# A helical minibinder against a DUF1896 family protein

The binder covers a helical surface of a DUF1896 family protein from Bacteroidales. Proline, isoleucine, leucine and glycine form a largely nonpolar strip there, with a methionine nearby and several acidic side chains alongside.

Target sequence: MKQNVESRGLDDYRVYLQGHLRDHYFPQRNNKKFIEQRVEDAYDRFVTLRLEGRSVPYAEEMAMRTLLDGLYVSRYDIIYNVVEENSMIGMRLPEEYWPDFTVHLLGLQPIREILDRYEVNGDFLSRETHQPMLIELLGTISEILDGYEL

Starting binder sequence: SRRALITAYFRTYSEVAKAWAKIFRDGDERAKREGFEQVHRLLDLLGRVDPDDVEGQLRIAQDVLRNLQAILAR

Backbone model:
């Protein structure tokens, strides 16, 4: 019983993190060492806070913050949002292709250069820096699409 | 018609985005500074305009596009 609860707890964090990394195309999705370290850290955070007398909801919130630190918004998410929210792209590319197109863009140097220059990582949400970067990204994606239709 | 205005707005916005990307890639520091000011102006003006006033949105985007194109032409 105790072993099942502890095993389920670690496995629950692992399953959640693996799914999150996969669905959002984080580069860490295939890094078993990273995943196991984060799962252990999150579980240890939960147990420590519970032993200190903190409530279950609080300990769960802190454990989830530990699990997902730096992993809230992926570069895939940012690019996909640009594709999704700009109808001129949608007029040129059917919606069923948007996920694959986003993965393709994620691998292109002009796109990576923009994201690297703005230091886009899992905690990138600055509104002022965010909007000019999104406009630059849209322009670059539009140029790439123009090149493919030749 | 309203549909035509919406299409023109999105087309113009795409051209703004392409011009800004070119300025940042190919421009000198003056061009980048002036281009950034125009992008900031675009965002500020679009934030103030009535979201249902598509003609106003189009005019703002067209004005910013002209200014960005002028920067590129130097």
């Amino acid at each position: 019983m105790k072993q099942n609860v502890e095993s389920r707890g670690l496995d629950d964090y692992r399953v959640y993190l693996q799914g999150h990394l996969r669905d959002h195309y984080f580069p860490q999705r295939n890094n078993k060492k990273f995943i196991e370290q984060r799962v252990e850290d999150a579980y240890d955070r939960f147990v420590t806070l519970r032993l200190e007398g903190r409530s279950v909801p609080y300990a769960e919130e802190m454990a989830m913050r530990t699990l997902l630190d730096g992993l809230y918004v992926s570069r895939y998410d940012i690019i996909y949002n640009v594709v999704e929210e700009n109808s001129m792209i949608g007029m040129r590319l059917p919606e069923e292709y948007w996920p694959d197109f986003t993965v393709h863009l994620l691998g292109l140097q002009p796109i990576r250069e923009i994201l690297d220059r703005y230091e886009v990582n899992g905690d990138f949400l600055s509104r002022e820096t965010h909007q000019p970067m999104l406009i630059e990204l849209l322009g670059t994606i539009s140029e790439i699409l123009d090149g493919y239709e030749l | 018609s309203r549909r035509a205005l919406i299409t023109a707005y999105f087309r113009t916005y795409s051209e703004v985005a392409k011009a800004w990307a070119k300025i940042f890639r190919d421009g000198d520091e003056r061009a980048k500074r002036e281009g950034f000011e125009q992008v900031h102006r675009l965002l500020d003006l679009l934030g103030r305009v009535d979201p249902d006033d598509v003609e106003g949105q189009l005019r703002i985007a067209q004005d910013v596009l002209r200014n960005l194109q002028a920067i590129l032409a130097r």

The 74-residue minibinder meets this surface with its first two helices. Each mutant is made from, and compared with, the best design so far, called the reference. All structures and changes in binding described here are computed predictions, and none is a measurement.

1. A21M lengthens Ala21 in the binder's first helix, where it rests against the target's Glu136 and Gly139. The mutant is predicted to bind worse, so the starting design remains the reference. No reliable placement emerges, but glycine lets a neighbouring helix approach closely, probably leaving too little room for methionine.

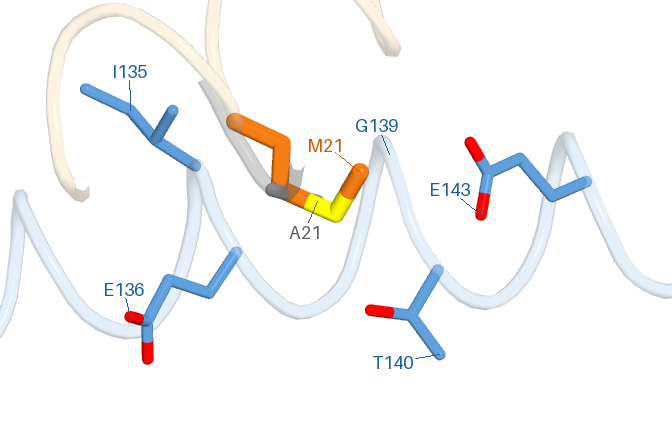
A21M near target Glu136 and Gly139, with the old side chain gray, the new one orange and target residues blue. The close-ups each come from a single predicted structure, whose polar contacts are dashed; the text goes by what most predictions agree on, which may be fewer bonds.

2. L42M alters Leu42 in the binder's second helix, which only grazes target Ile135. The substitution is predicted to be tolerated, with no clear gain, and is not kept. Methionine makes the same marginal contact, while binder His40 now meets target Pro132. Position 42 seems too peripheral for this exchange to matter.

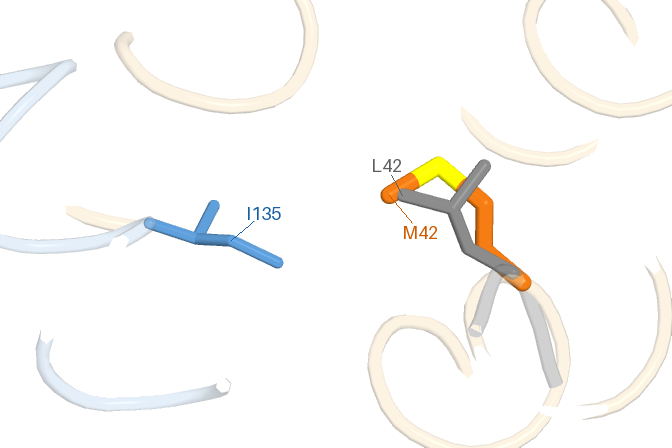
L42M beside target Ile135.

3. W20R replaces Trp20 of the first helix, which hydrogen-bonds to the backbone of target Pro132 and lies against Ile135 and Glu136. The modelled interface deteriorates, and the binder's position becomes uncertain. Arginine can donate hydrogen bonds too, but presumably cannot reproduce the way a rigid indole ring combines one with broad nonpolar packing.

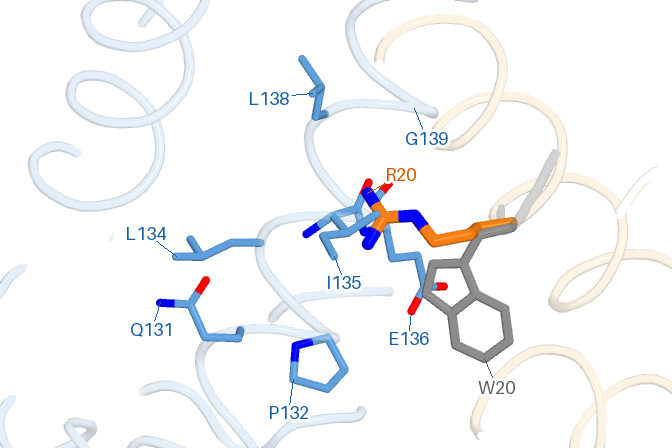
W20R laid onto the reference pose, with target Pro132, Ile135 and Glu136.

4. V39Y and L43A come together in the second helix, where Val39 touches target Pro132 and Leu43 touches target Gln131 and Ile135. This mutant underperforms in silico and yields no trustworthy contacts. Tyrosine may crowd the proline, or alanine may leave a gap; the two effects cannot be separated.

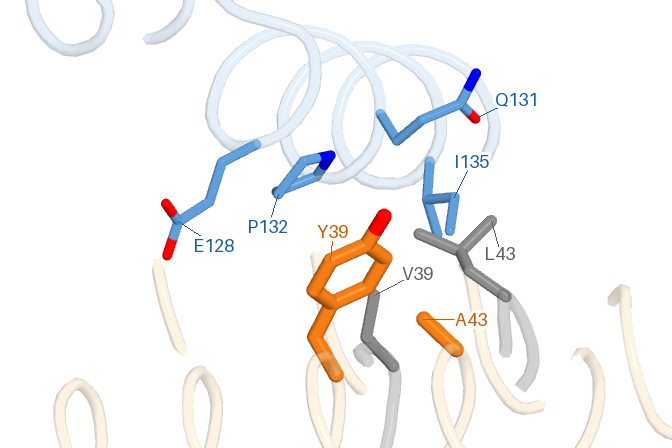
V39Y and L43A with target Gln131, Pro132 and Ile135.

5. V39M changes only Val39, the binder's neighbour to target Pro132. It is expected to hurt binding. With no dependable structure the reason is tentative, but a long, flexible chain may sit less well against the proline ring than a compact, branched one.

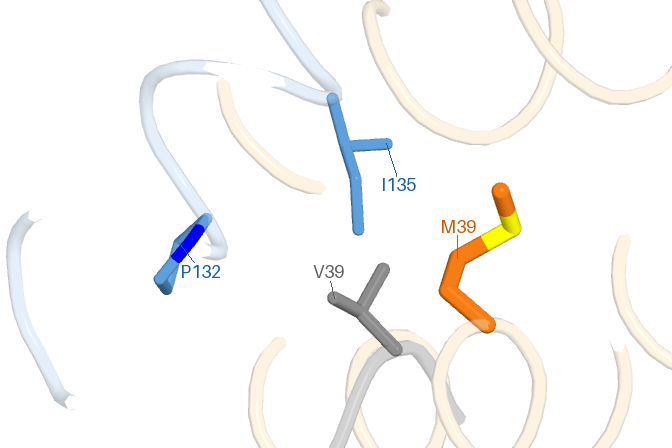
V39M beside target Pro132 and Ile135.

6. A17I enlarges Ala17, whose methyl group projects from the first helix toward target Ile135 and Leu138. The substitution is predicted to be damaging, and the complex is poorly defined. Isoleucine matches those neighbours in hydrophobicity, so its bulk is the likelier problem.

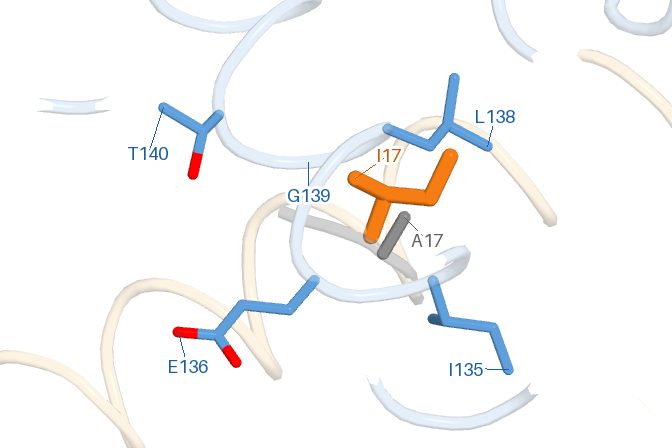
A17I laid onto the reference pose, near target Ile135 and Leu138.

7. W20M and A21R change adjacent binder residues: Trp20, which contacts target Pro132, Ile135 and Glu136, and Ala21, which faces target Glu136 and Gly139. Predicted binding is worse, with no settled arrangement of the chains. Methionine cannot donate the indole's hydrogen bond and arginine may be too large, so either could be responsible.

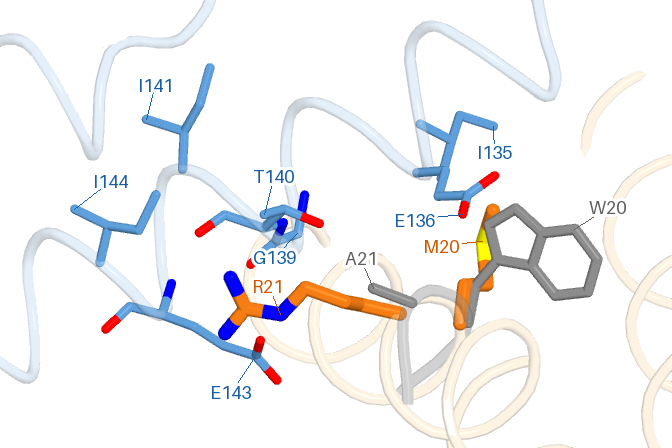
W20M and A21R laid onto the reference pose, with target Ile135, Glu136 and Gly139.

8. F24R puts a positive charge in place of first-helix Phe24, which leans on target Arg117 and Glu136. The mutant underperforms the reference in silico and cannot be placed reliably. Although arginine might pair with the glutamate, repulsion from Arg117 and the loss of aromatic packing may outweigh that attraction.

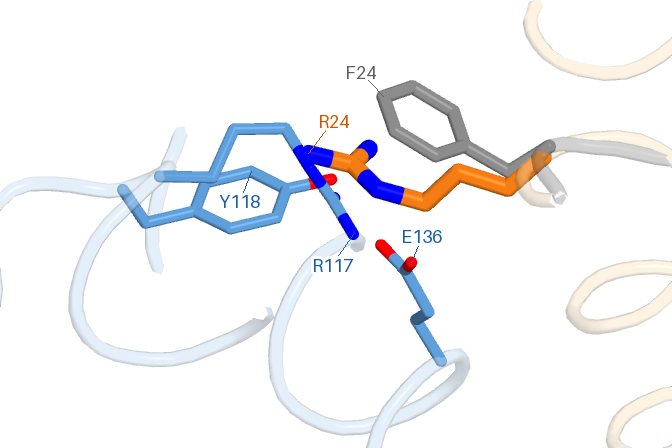
F24R laid onto the reference pose, with target Arg117, Tyr118 and Glu136.

9. F10E and F36L replace a phenylalanine in each of the two helices: Phe10 against target Met88, and Phe36 against target Pro132. The modelled interface improves greatly, and this mutant becomes the reference. Binder Glu10 keeps the Met88 contact and adds a hydrogen bond to target Ser87, while Leu36 still meets the proline. The new bond or an easier fit for leucine could explain the gain, but neither substitution is tested alone.

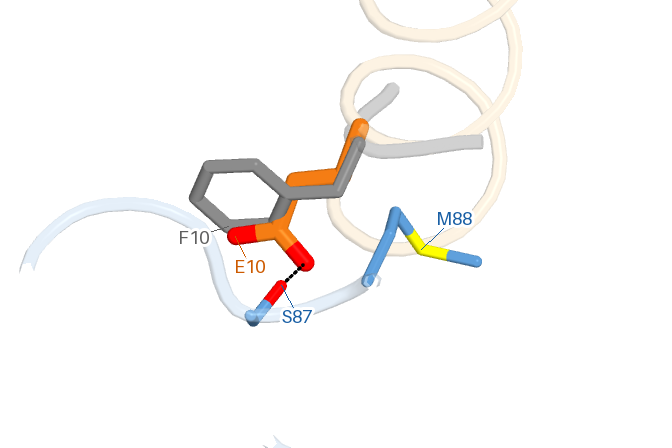
F10E with target Ser87 and Met88.

10. E10H and L43Y alter binder Glu10, the partner of target Ser87 and Met88, and Leu43, which now contacts target Gln131, Pro132 and Ile135. Together they are expected to hurt binding severely. The geometry is unresolved; histidine may lose the bond to serine, tyrosine may overfill the leucine's space, or both.

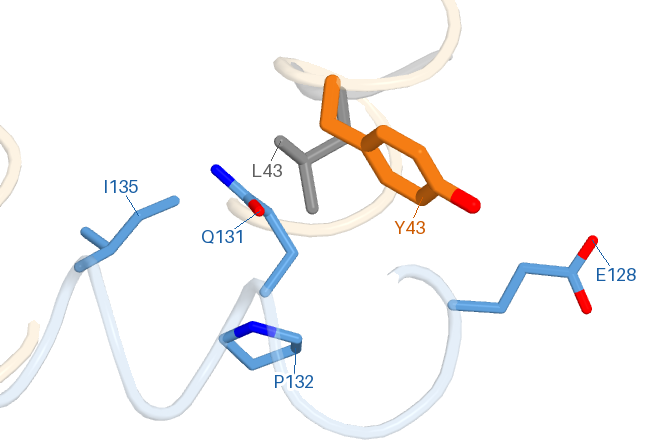
L43Y laid onto the reference pose, near target Gln131, Pro132 and Ile135.

11. S14I and V39Y enlarge first-helix Ser14, which touches target Met88 in this reference, and Val39, beside target Pro132. The mutant is predicted to bind far worse and has no credible docking arrangement. Tyrosine at 39 also appears in mutant 4, which makes crowding there a reasonable suspicion, although neither mutant isolates it.

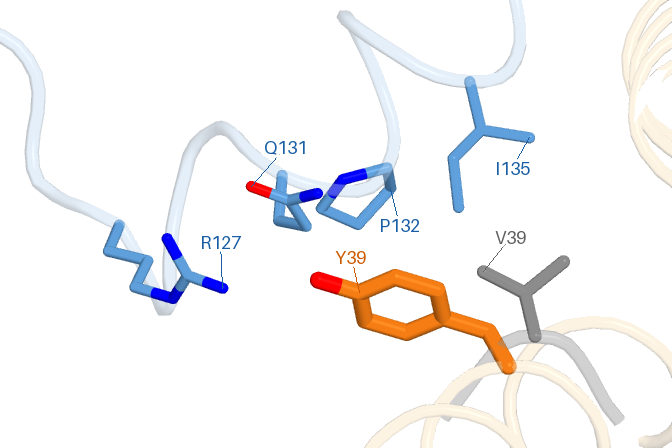
V39Y with target Gln131, Pro132 and Ile135.

12. R11M and A17L both lie in the first helix, where Arg11 just brushes target Met88 and Ala17 nestles against target Ile135 and Leu138. The modelled interface deteriorates sharply, leaving no contacts that can be trusted. By analogy with mutant 6, bulk at 17 is the more plausible cause, though R11M may contribute.

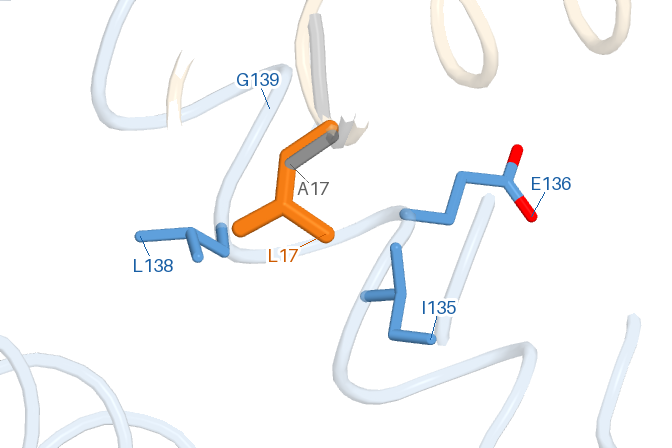
A17L laid onto the reference pose, near target Ile135 and Leu138.

13. R25G removes the side chain of first-helix Arg25, which forms a salt bridge with target Glu143. This is predicted to be highly damaging, and the binding mode becomes unclear. Glycine cannot make the charge pair, and its backbone flexibility may also loosen the helix.

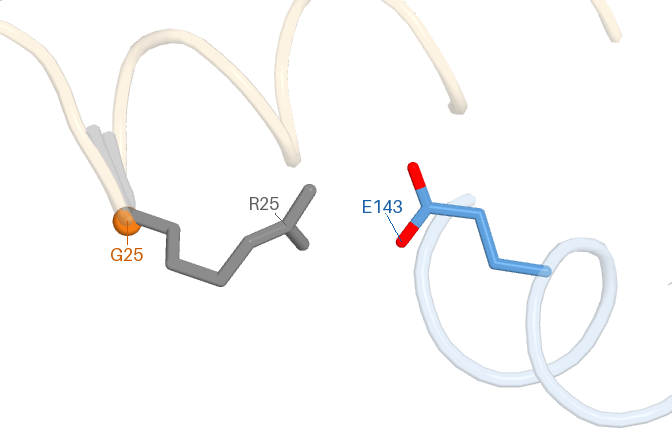
R25G laid onto the reference pose, opposite target Glu143.

14. A17W puts tryptophan where binder Ala17 meets target Ile135 and Leu138. In silico, the mutant underperforms by a wide margin and finds no convincing fit. Three larger hydrophobic residues have now accompanied a loss here, suggesting that the helices pack too closely for much more than a methyl group.

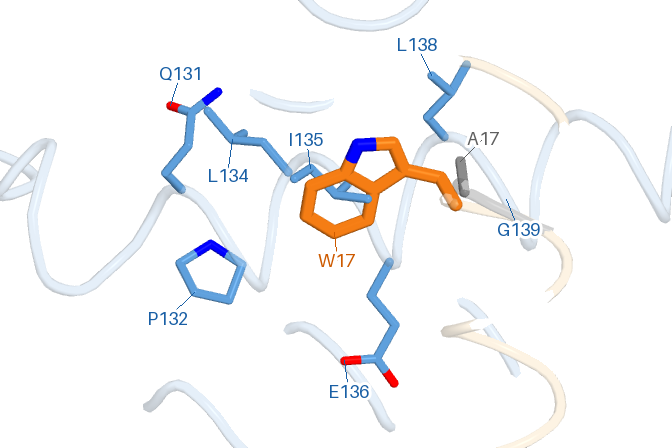
A17W laid onto the reference pose, with target Ile135, Leu138 and Gly139.

15. K18N shortens first-helix Lys18, which runs past target Gly139, Ser142 and Glu143 to form a salt bridge with Asp146. Much worse binding is predicted, without a well-defined complex. Asparagine has neither the reach nor the charge of lysine, so it probably sacrifices packing as well as the ion pair.

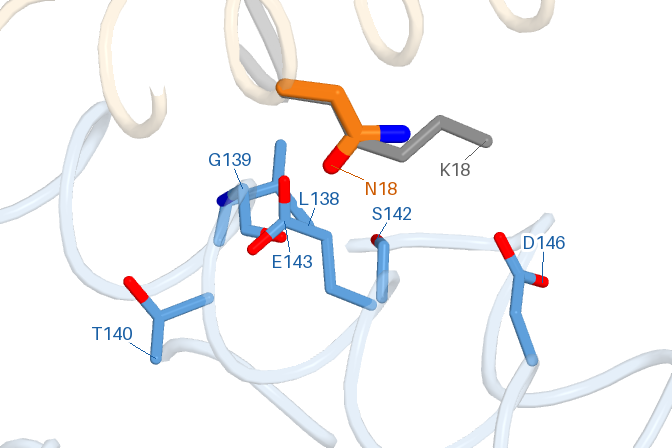
K18N laid onto the reference pose, with target Ser142, Glu143 and Asp146.

16. W20R is made again, now in the reference carrying Glu10 and Leu36. Binder Trp20 still bonds to the backbone of target Pro132 and covers Ile135 and Glu136. The substitution is expected to hurt greatly, and again the placement is doubtful. A loss in both backgrounds suggests that the interface continues to depend on the indole.

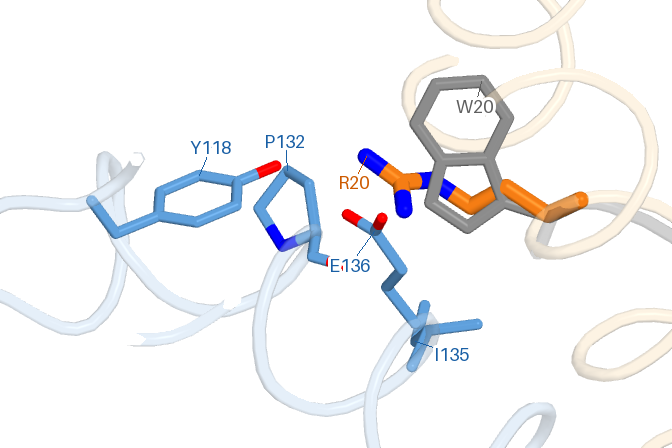
W20R laid onto the reference pose, with target Tyr118, Pro132, Ile135 and Glu136.

17. V39I adds one carbon to binder Val39, next to target Pro132. The substitution is predicted to be advantageous and is carried into the new reference. Ile39 keeps that contact and also reaches target Ile135, while binder Ser14 trades its contact with target Met88 for a hydrogen bond to Ser142. Unlike methionine or tyrosine, isoleucine preserves valine's branching next to the backbone, which may let it extend the packing without disturbing it.

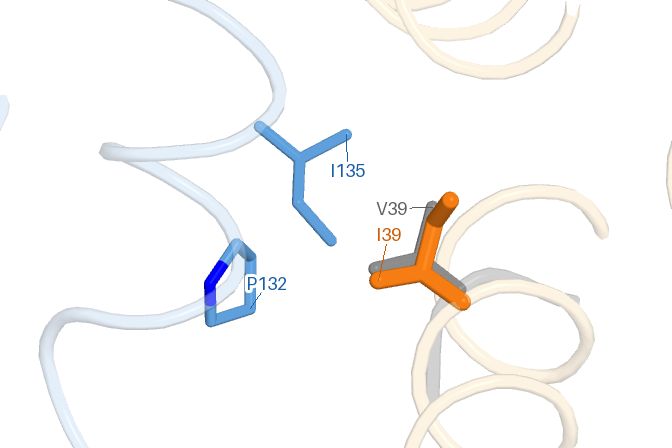
V39I beside target Pro132 and Ile135.

18. S14V replaces binder Ser14, now hydrogen-bonded to target Ser142. The mutant outperforms the reference in silico and takes its place. Val14 gives up the bond and settles against target Met88 and Leu138. Covering these nonpolar side chains is plausibly worth more than a hydrogen bond that water could also supply.

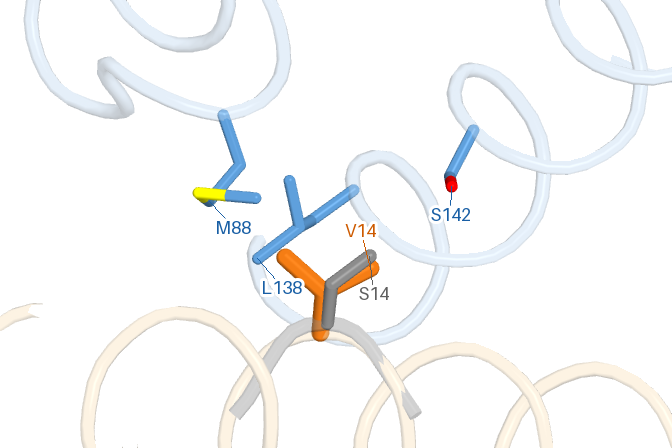
S14V with target Met88, Leu138 and Ser142.

The best design of the series carries F10E, S14V, F36L and V39I. It is predicted to bind far better than the start, and its interface is modelled with confidence.

Final binder sequence: SRRALITAYERTYVEVAKAWAKIFRDGDERAKREGLEQIHRLLDLLGRVDPDDVEGQLRIAQDVLRNLQAILAR

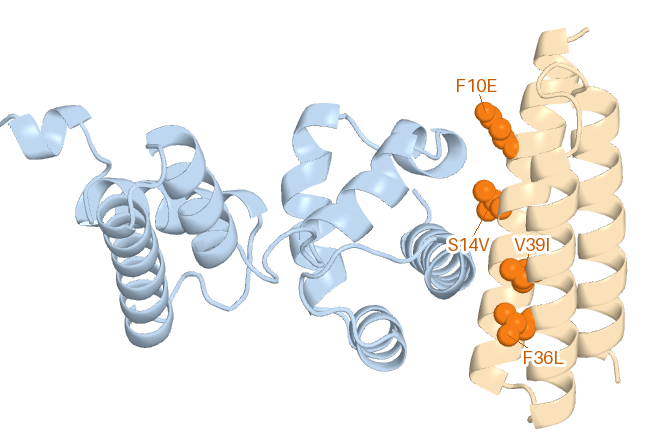
The whole final complex, with the target pale blue, the binder pale orange and side chains that differ from the start as orange spheres.

Against this target, the predictions favor a first helix that lies close to the surface, with alanine at binder positions 17 and 21 facing the stretch from target Ile135 to Gly139. Aromatic residues flank this close approach: binder Trp20 supplies packing and a hydrogen bond to the backbone of target Pro132, and Phe24 covers target Arg117 and Glu136. Long, positive side chains, binder Lys18 and Arg25, pair with target Asp146 and Glu143. Near target Met88, the favored binder residues are a small hydrophobic valine at 14 and a glutamate at 10 that bonds to target Ser87.

On the second helix, the predictions favor branched aliphatic residues, Leu36, Ile39 and Leu43, around target Pro132 and Ile135, although the gain with Leu36 is seen only together with Glu10. They argue against bulk at binder positions 17 and 21, arginine in place of the aromatics at 20 and 24, loss of either salt bridge, and methionine or probably tyrosine at 39.